Fitting a nanobody to a phosphotransferase IIB subunit

A helical tyrosine stood out in the target's binding site, cradled by aromatic and leucine side chains from a nanobody. It belonged to the lichenan-specific phosphotransferase enzyme IIB component from Lactobacillales. All structures and binding outcomes described here came from a prediction model, and none was measured.

The target sequence: MTKTIILACVGGLTTSMLVERINEVIHRDQLDYSFYSIGITGMNNLKNIDVLLLSPQLAYLEEKAKASLQVPVAVISDEDFELMRGEEVLRQAEVLMD

The starting nanobody: EVQLVESGGGVVQPGGSLRLSCAASGFTISENFMYWYRQAAGIERELIASITRRGNTYYVDSVKGRFTISRDNSENTMYLQMNSLRAEDTGLYYCATRPSVGGERRFVWGQGTLVTVSS

Co-folded model of the target and the binder:
Amino acid sequence: MTKTIILACVGGLTTSMLVERINEVIHRDQLDYSFYSIGITGMNNLKNIDVLLLSPQLAYLEEKAKASLQVPVAVISDEDFELMRGEEVLRQAEVLMD
Amino acid sequence: EVQLVESGGGVVQPGGSLRLSCAASGFTISENFMYWYRQAAGIERELIASITRRGNTYYVDSVKGRFTISRDNSENTMYLQMNSLRAEDTGLYYCATRPSVGGERRFVWGQGTLVTVSS
């Protein structure tokens, strides 16, 4: 069954490049994931997801998201975000989903 | 110990400007993402601006074009230049960072500096 991975993030070049890198890894490795990036307002409508990752700028929302969602929530490290480490971000999501 | 001290708040008229400062001690600001938040009465604290270690900036739409985040690494101090202030900008302004402590990251906040934009 296809797993759904959500990245909540803010706009900007670094975010756009990280999102593109994650999509490239999913395509390159033929992984059966649905991956979506959303903004802060999109966090209010989350359903049928398997994991939520937060960019570092949204770390202040981690506890609220954990309280309102019944799925794993974690914050991407500053380094993985800034260096656009799509493989490491995706691996973090995989570990959280089991 | 990590500490953040905000200053520069005050009372200004609409259209005015203020520059907030965030003096950091116990860590190096250039090695951390740094954030500005604001809290208006009756509202949860909201992110308004951030700057990454490499200097990339983010602003929420309501302040984009009016506010500028910057830092002076030699003074270990972050700034928020606020121009074209509006009544809705009134609130308590906090700087924050998320350093690694004992292998875990947690937010450290300053005590805040009050900005009042009086019509």

Residues are numbered sequentially along each chain, without an antibody numbering scheme. Each candidate was built on and compared with the best design so far, called the parent.

The first candidate put glutamine in place of the binder's Tyr58, in the CDR2 loop, and glutamate in place of Arg105, in CDR3. Predicted affinity was lower. Tyr58 had rested against target Val10, and Arg105 had formed a salt bridge with target Asp78. The mutant could not be placed reliably. Repulsion from Asp78 was plausible, but neither mutation was tested alone.

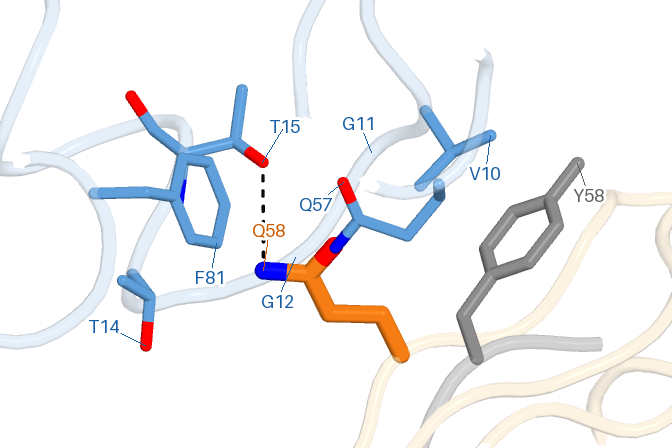
Glutamine in place of Tyr58 near target Val10, Thr15 and Gln57, with the old side chain gray, the new one orange and target residues blue. Each close-up shows one of several predicted models, with close polar atoms joined by dashes; the text follows the consensus of the predictions, so the two can differ.

With tyrosine in place of Phe33, in CDR1, computed binding went down. The phenylalanine had nestled among target Pro56, Asp78, Phe81 and Glu82. Adding a hydroxyl left no dependable model of the complex, suggesting a spot ill suited to a polar ring tip.

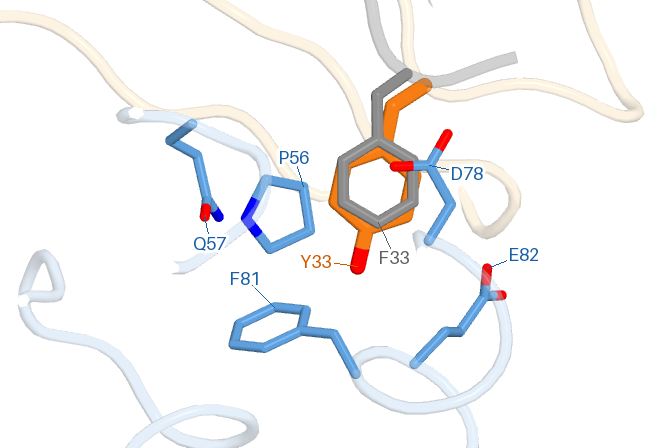
Tyrosine in place of Phe33, with target Pro56, Asp78, Phe81 and Glu82.

Lysine in place of Arg53, in CDR2, was predicted to be tolerated, with binding about unchanged. Arginine had touched target Glu79 and formed a salt bridge with Glu82. Lysine paired with Glu79 instead, and binder Trp109 gained contact with target Tyr60. Either positive charge apparently suited this acidic patch, and the parent kept its arginine.

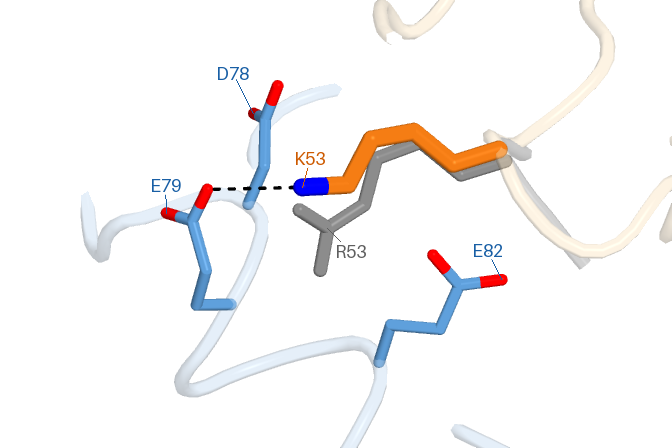
Lysine in place of Arg53, with target Asp78, Glu79 and Glu82.

Leucine in place of Arg98, in CDR3, lowered predicted affinity. Arginine had lain against target Ala59 and Val75. Although those neighbours are nonpolar, the shorter, branched leucine yielded no convincing bound arrangement.

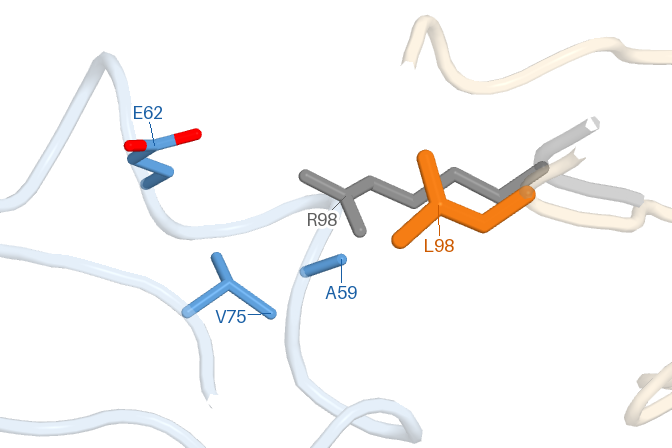
Leucine in place of Arg98, with target Ala59, Glu62 and Val75.

Tryptophan in place of Arg98 was predicted to be damaging too. Its position against target Ala59 and Val75 could not be established, but hydrophobic bulk seemed a poor substitute for a flexible, charged chain.

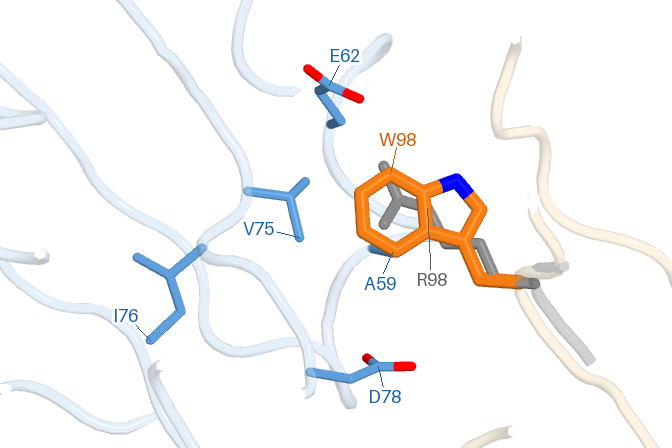
Tryptophan in place of Arg98, with target Ala59, Val75 and Asp78.

Next came tyrosine in place of Phe33 with arginine in place of Tyr35, both in CDR1, and computed binding fell. Tyr35 had hydrogen-bonded to the backbone of target Pro56 and leaned on Gln57, beside the patch covered by Phe33. The new contacts were uncertain, as was arginine's role, since the mutation at 33 had been unfavourable alone.

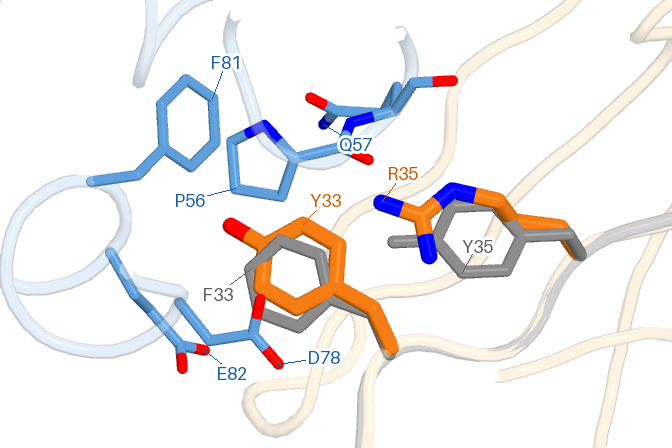
Tyrosine in place of Phe33 and arginine in place of Tyr35, laid onto the parent's pose near target Pro56, Gln57 and Phe81.

Glycine in place of CDR2's Thr52, together with tryptophan in place of Arg98, gave lower predicted affinity. Glycine lacks the hydroxyl through which threonine had bonded to target Glu82. No reliable complex emerged, however, and the tryptophan alone could have accounted for that.

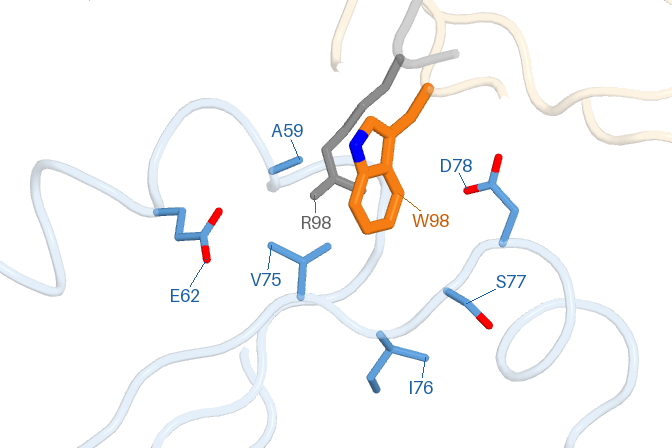
Tryptophan in place of Arg98, near target Ala59, Val75, Ser77 and Asp78.

Threonines in place of both Phe33 and CDR2's Ser50 were predicted to be damaging. Ser50 had only grazed target Gln57, whereas Phe33 had spanned target Pro56 and Phe81. Losing the ring seemed the likelier cause, though the mutations were not separated and the binder's placement was unresolved.

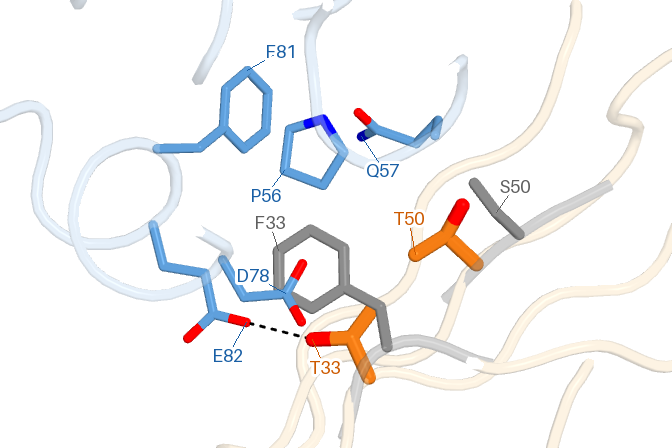
Threonines in place of Phe33 and Ser50, with target Pro56, Gln57 and Phe81.

With threonine in place of Tyr35, computed binding went down. The model offered no trustworthy contacts, but threonine was probably too short to reach the backbone of target Pro56 as tyrosine had.

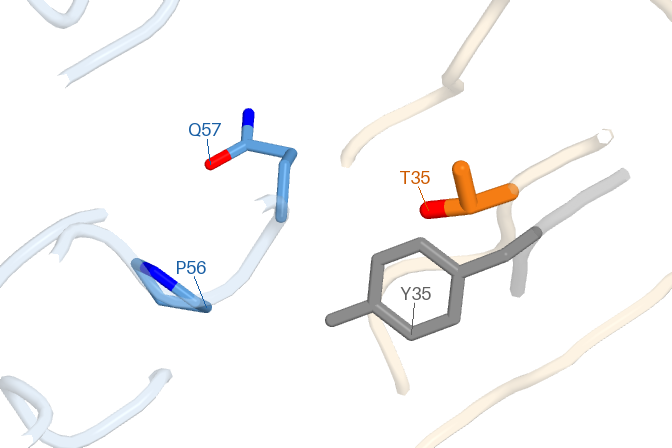
Threonine in place of Tyr35, with target Pro56 and Gln57.

Another candidate carried histidine in place of Thr52 and leucine in place of Arg98, and its predicted affinity was lower. It gave up threonine's bond to target Glu82 and arginine's contact with Ala59 and Val75, with no clear arrangement to replace them. Leucine had already fared poorly alone, so histidine's effect remained unknown.

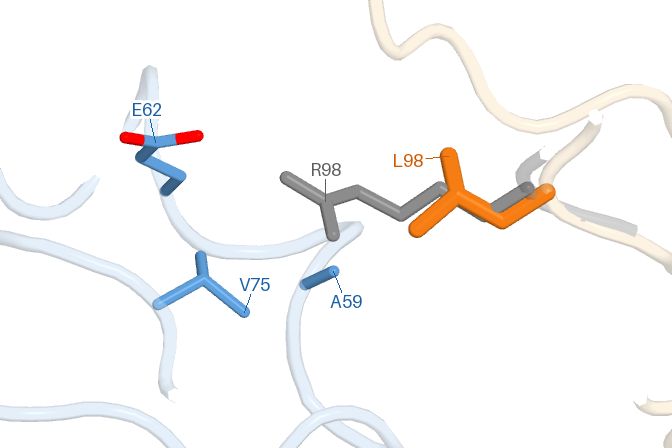
Leucine in place of Arg98, near target Ala59, Glu62 and Val75.

Tryptophan in place of Tyr35 reduced computed binding. The larger ring lacked the hydroxyl that had reached target Pro56 and may have crowded Gln57, although the complex was too uncertain to show this. The starting design was still the parent.

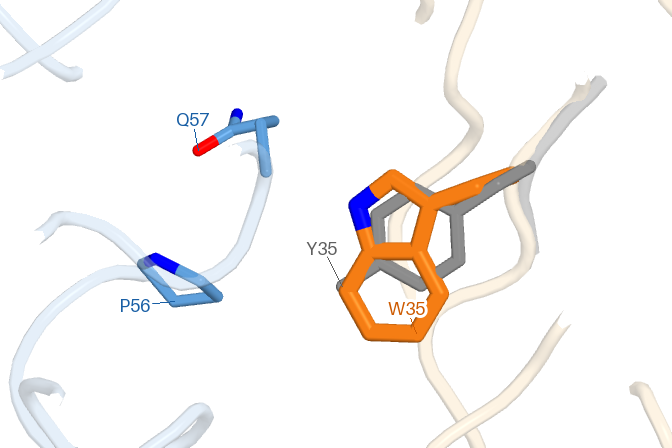
Tryptophan in place of Tyr35, with target Pro56 and Gln57.

Leucine in place of Arg54, in CDR2, was predicted to be advantageous. Both residues lay against target Glu82 and hydrogen-bonded to it through their backbone, which requires no side-chain charge. These unchanged contacts did not explain the gain. This candidate became the parent.

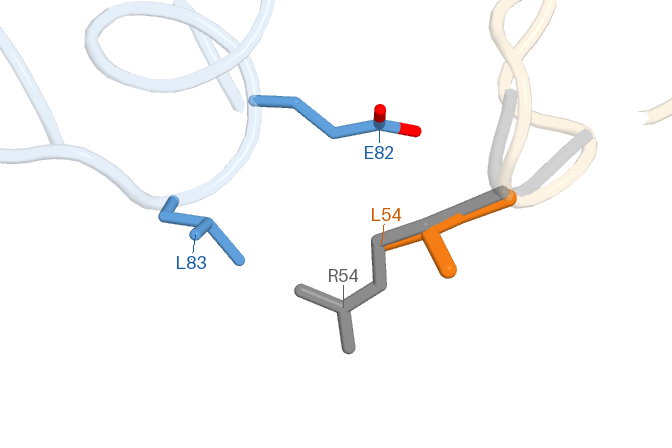
Leucine in place of Arg54, with target Glu82 and Leu83.

Tyrosine in place of the new Leu54 sent computed binding down. Leucine's fit against target Glu82 gave way to an uncertain complex, perhaps because a rigid ring was harder to accommodate than either leucine or arginine. Leucine stayed.

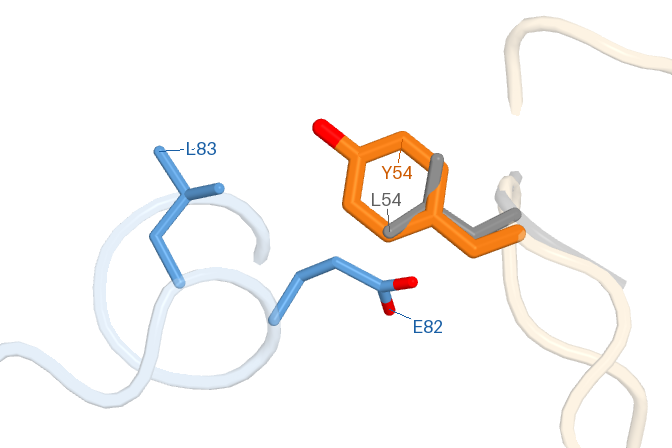
Tyrosine in place of Leu54, with target Glu82 and Leu83.

With glutamate in place of Tyr58, predicted affinity was far higher. Where tyrosine had simply touched target Val10, glutamate settled against Gly11 and Gly12 and hydrogen-bonded to Gln57 and to both the backbone and side chain of Thr15. A glycine-rich loop leading into a helix often presents backbone NH groups that welcome a negative charge, which probably explained the gain.

Elsewhere, binder Tyr37 and Ser50 gained hydrogen bonds to target Gln57. Binder Tyr35 lost its bond to target Pro56, while Thr52 and the Arg53 backbone lost theirs to target Glu82. The new parent carried both Leu54 and Glu58.

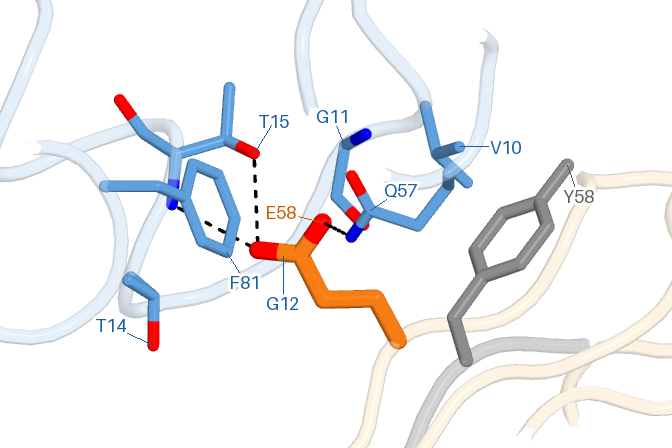
Glutamate in place of Tyr58, with target Gly11, Gly12, Thr15 and Gln57.

Tyrosine in place of Phe33, tried on this parent, was predicted to be severely damaging. The ring kept its neighbours and added hydrogen bonds to the backbones of target Asp78 and Glu82, and binder Thr52 and Arg53 regained their bonds to Glu82. However, target Asp78 lost the salt bridge it had by then formed with binder Arg98, along with its packing against Arg105. The added bonds may not have repaid those losses and the cost of burying a hydroxyl. Phenylalanine was retained.

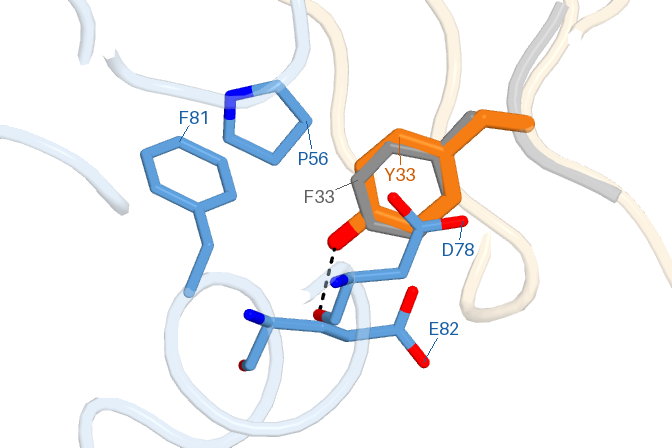
Tyrosine in place of Phe33, among target Pro56, Asp78, Phe81 and Glu82.

Methionine in place of Arg98 lowered predicted affinity. It preserved contact with target Ala59 but could not form the salt bridge to Asp78. Binder Arg105 also lost its packing against target Asp78 and a salt bridge to Glu79, and Ser50 no longer packed against target Gln57. As with leucine and tryptophan, the missing charge was a likely cause, and arginine stayed.

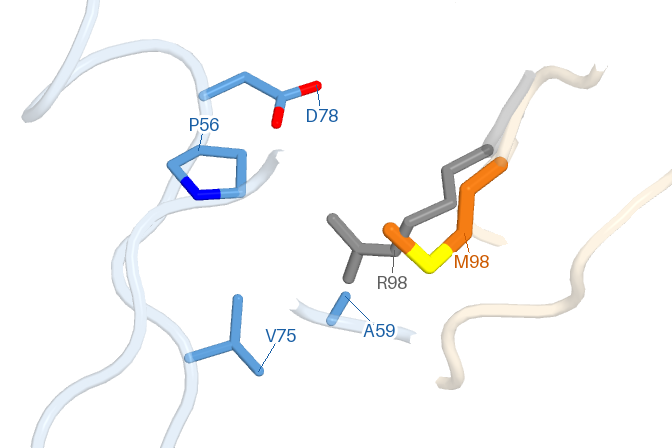
Methionine in place of Arg98, with target Ala59, Val75 and Asp78.

Asparagine in place of Tyr35 came with tyrosine in place of CDR3's Phe107, and computed binding went up. Tyr35 had rested on target Pro56 and Gln57, whereas asparagine scarcely reached Gln57. Tyr107 kept the ring's contacts with target Ala59 and Tyr60 and added a hydrogen bond to the Tyr60 backbone. Binder Phe33 gained contact with target Gln57, and binder Tyr59 formed a backbone-to-backbone bond with target Gly11.

In exchange, binder Tyr37 and Ser50 lost their hydrogen bonds to target Gln57, and Arg98 lost its salt bridge. Tyr35 may have become easier to replace once its bond to Pro56 was gone, but neither mutation could be credited alone. Both were kept.

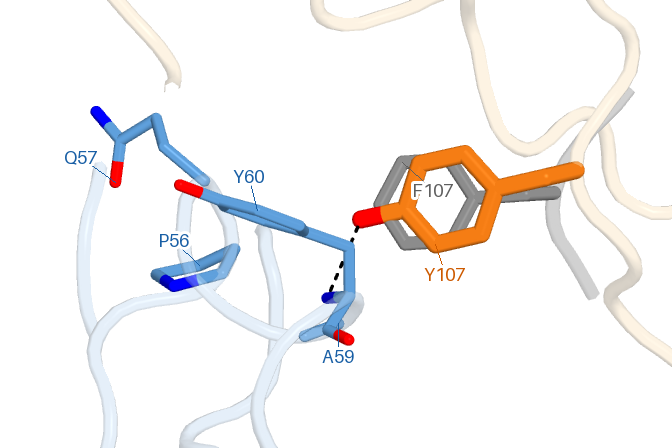
Tyrosine in place of Phe107, with target Ala59 and Tyr60.

That candidate was the best overall, combining Asn35, Leu54, Glu58 and Tyr107. Its predicted affinity was far higher than the starting nanobody's, and its interface was modelled with confidence.

The final sequence: EVQLVESGGGVVQPGGSLRLSCAASGFTISENFMNWYRQAAGIERELIASITRLGNTEYVDSVKGRFTISRDNSENTMYLQMNSLRAEDTGLYYCATRPSVGGERRYVWGQGTLVTVSS

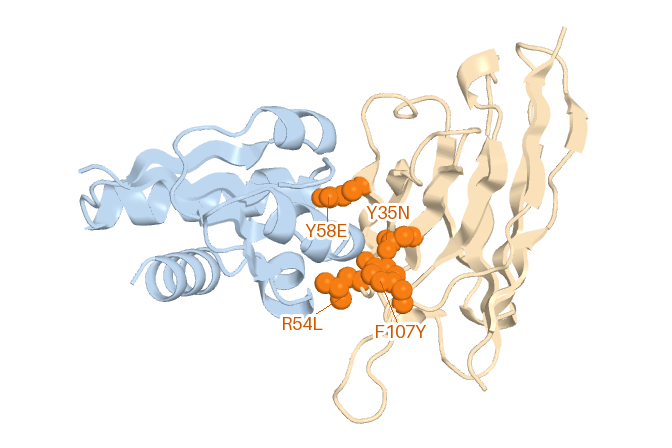
The whole final complex, with the target pale blue, the binder pale orange and side chains that differ from the start as orange spheres.

Above all, the predictions favoured glutamate at binder position 58, facing the target's glycine loop and Thr15. They also favoured phenylalanine at 33 against target Pro56 and Phe81, and leucine at 54 beside target Glu82. Near the target's acidic Asp78, Glu79 and Glu82, they supported arginine or lysine at 53, arginine at 98 and, less certainly, arginine at 105. Target Tyr60 was held by the binder's framework residues Tyr37 and Leu47 and an aromatic ring at 107, while framework Glu44 paired with target Lys64, though those framework positions were never varied.

The mutations to avoid, by these predictions, were tyrosine at 33 or 54 and hydrophobic replacements at 98. Position 35 needed care: threonine and tryptophan were unfavourable in the starting design, and asparagine was favoured only as tested, alongside Tyr107 on a parent that already carried Leu54 and Glu58.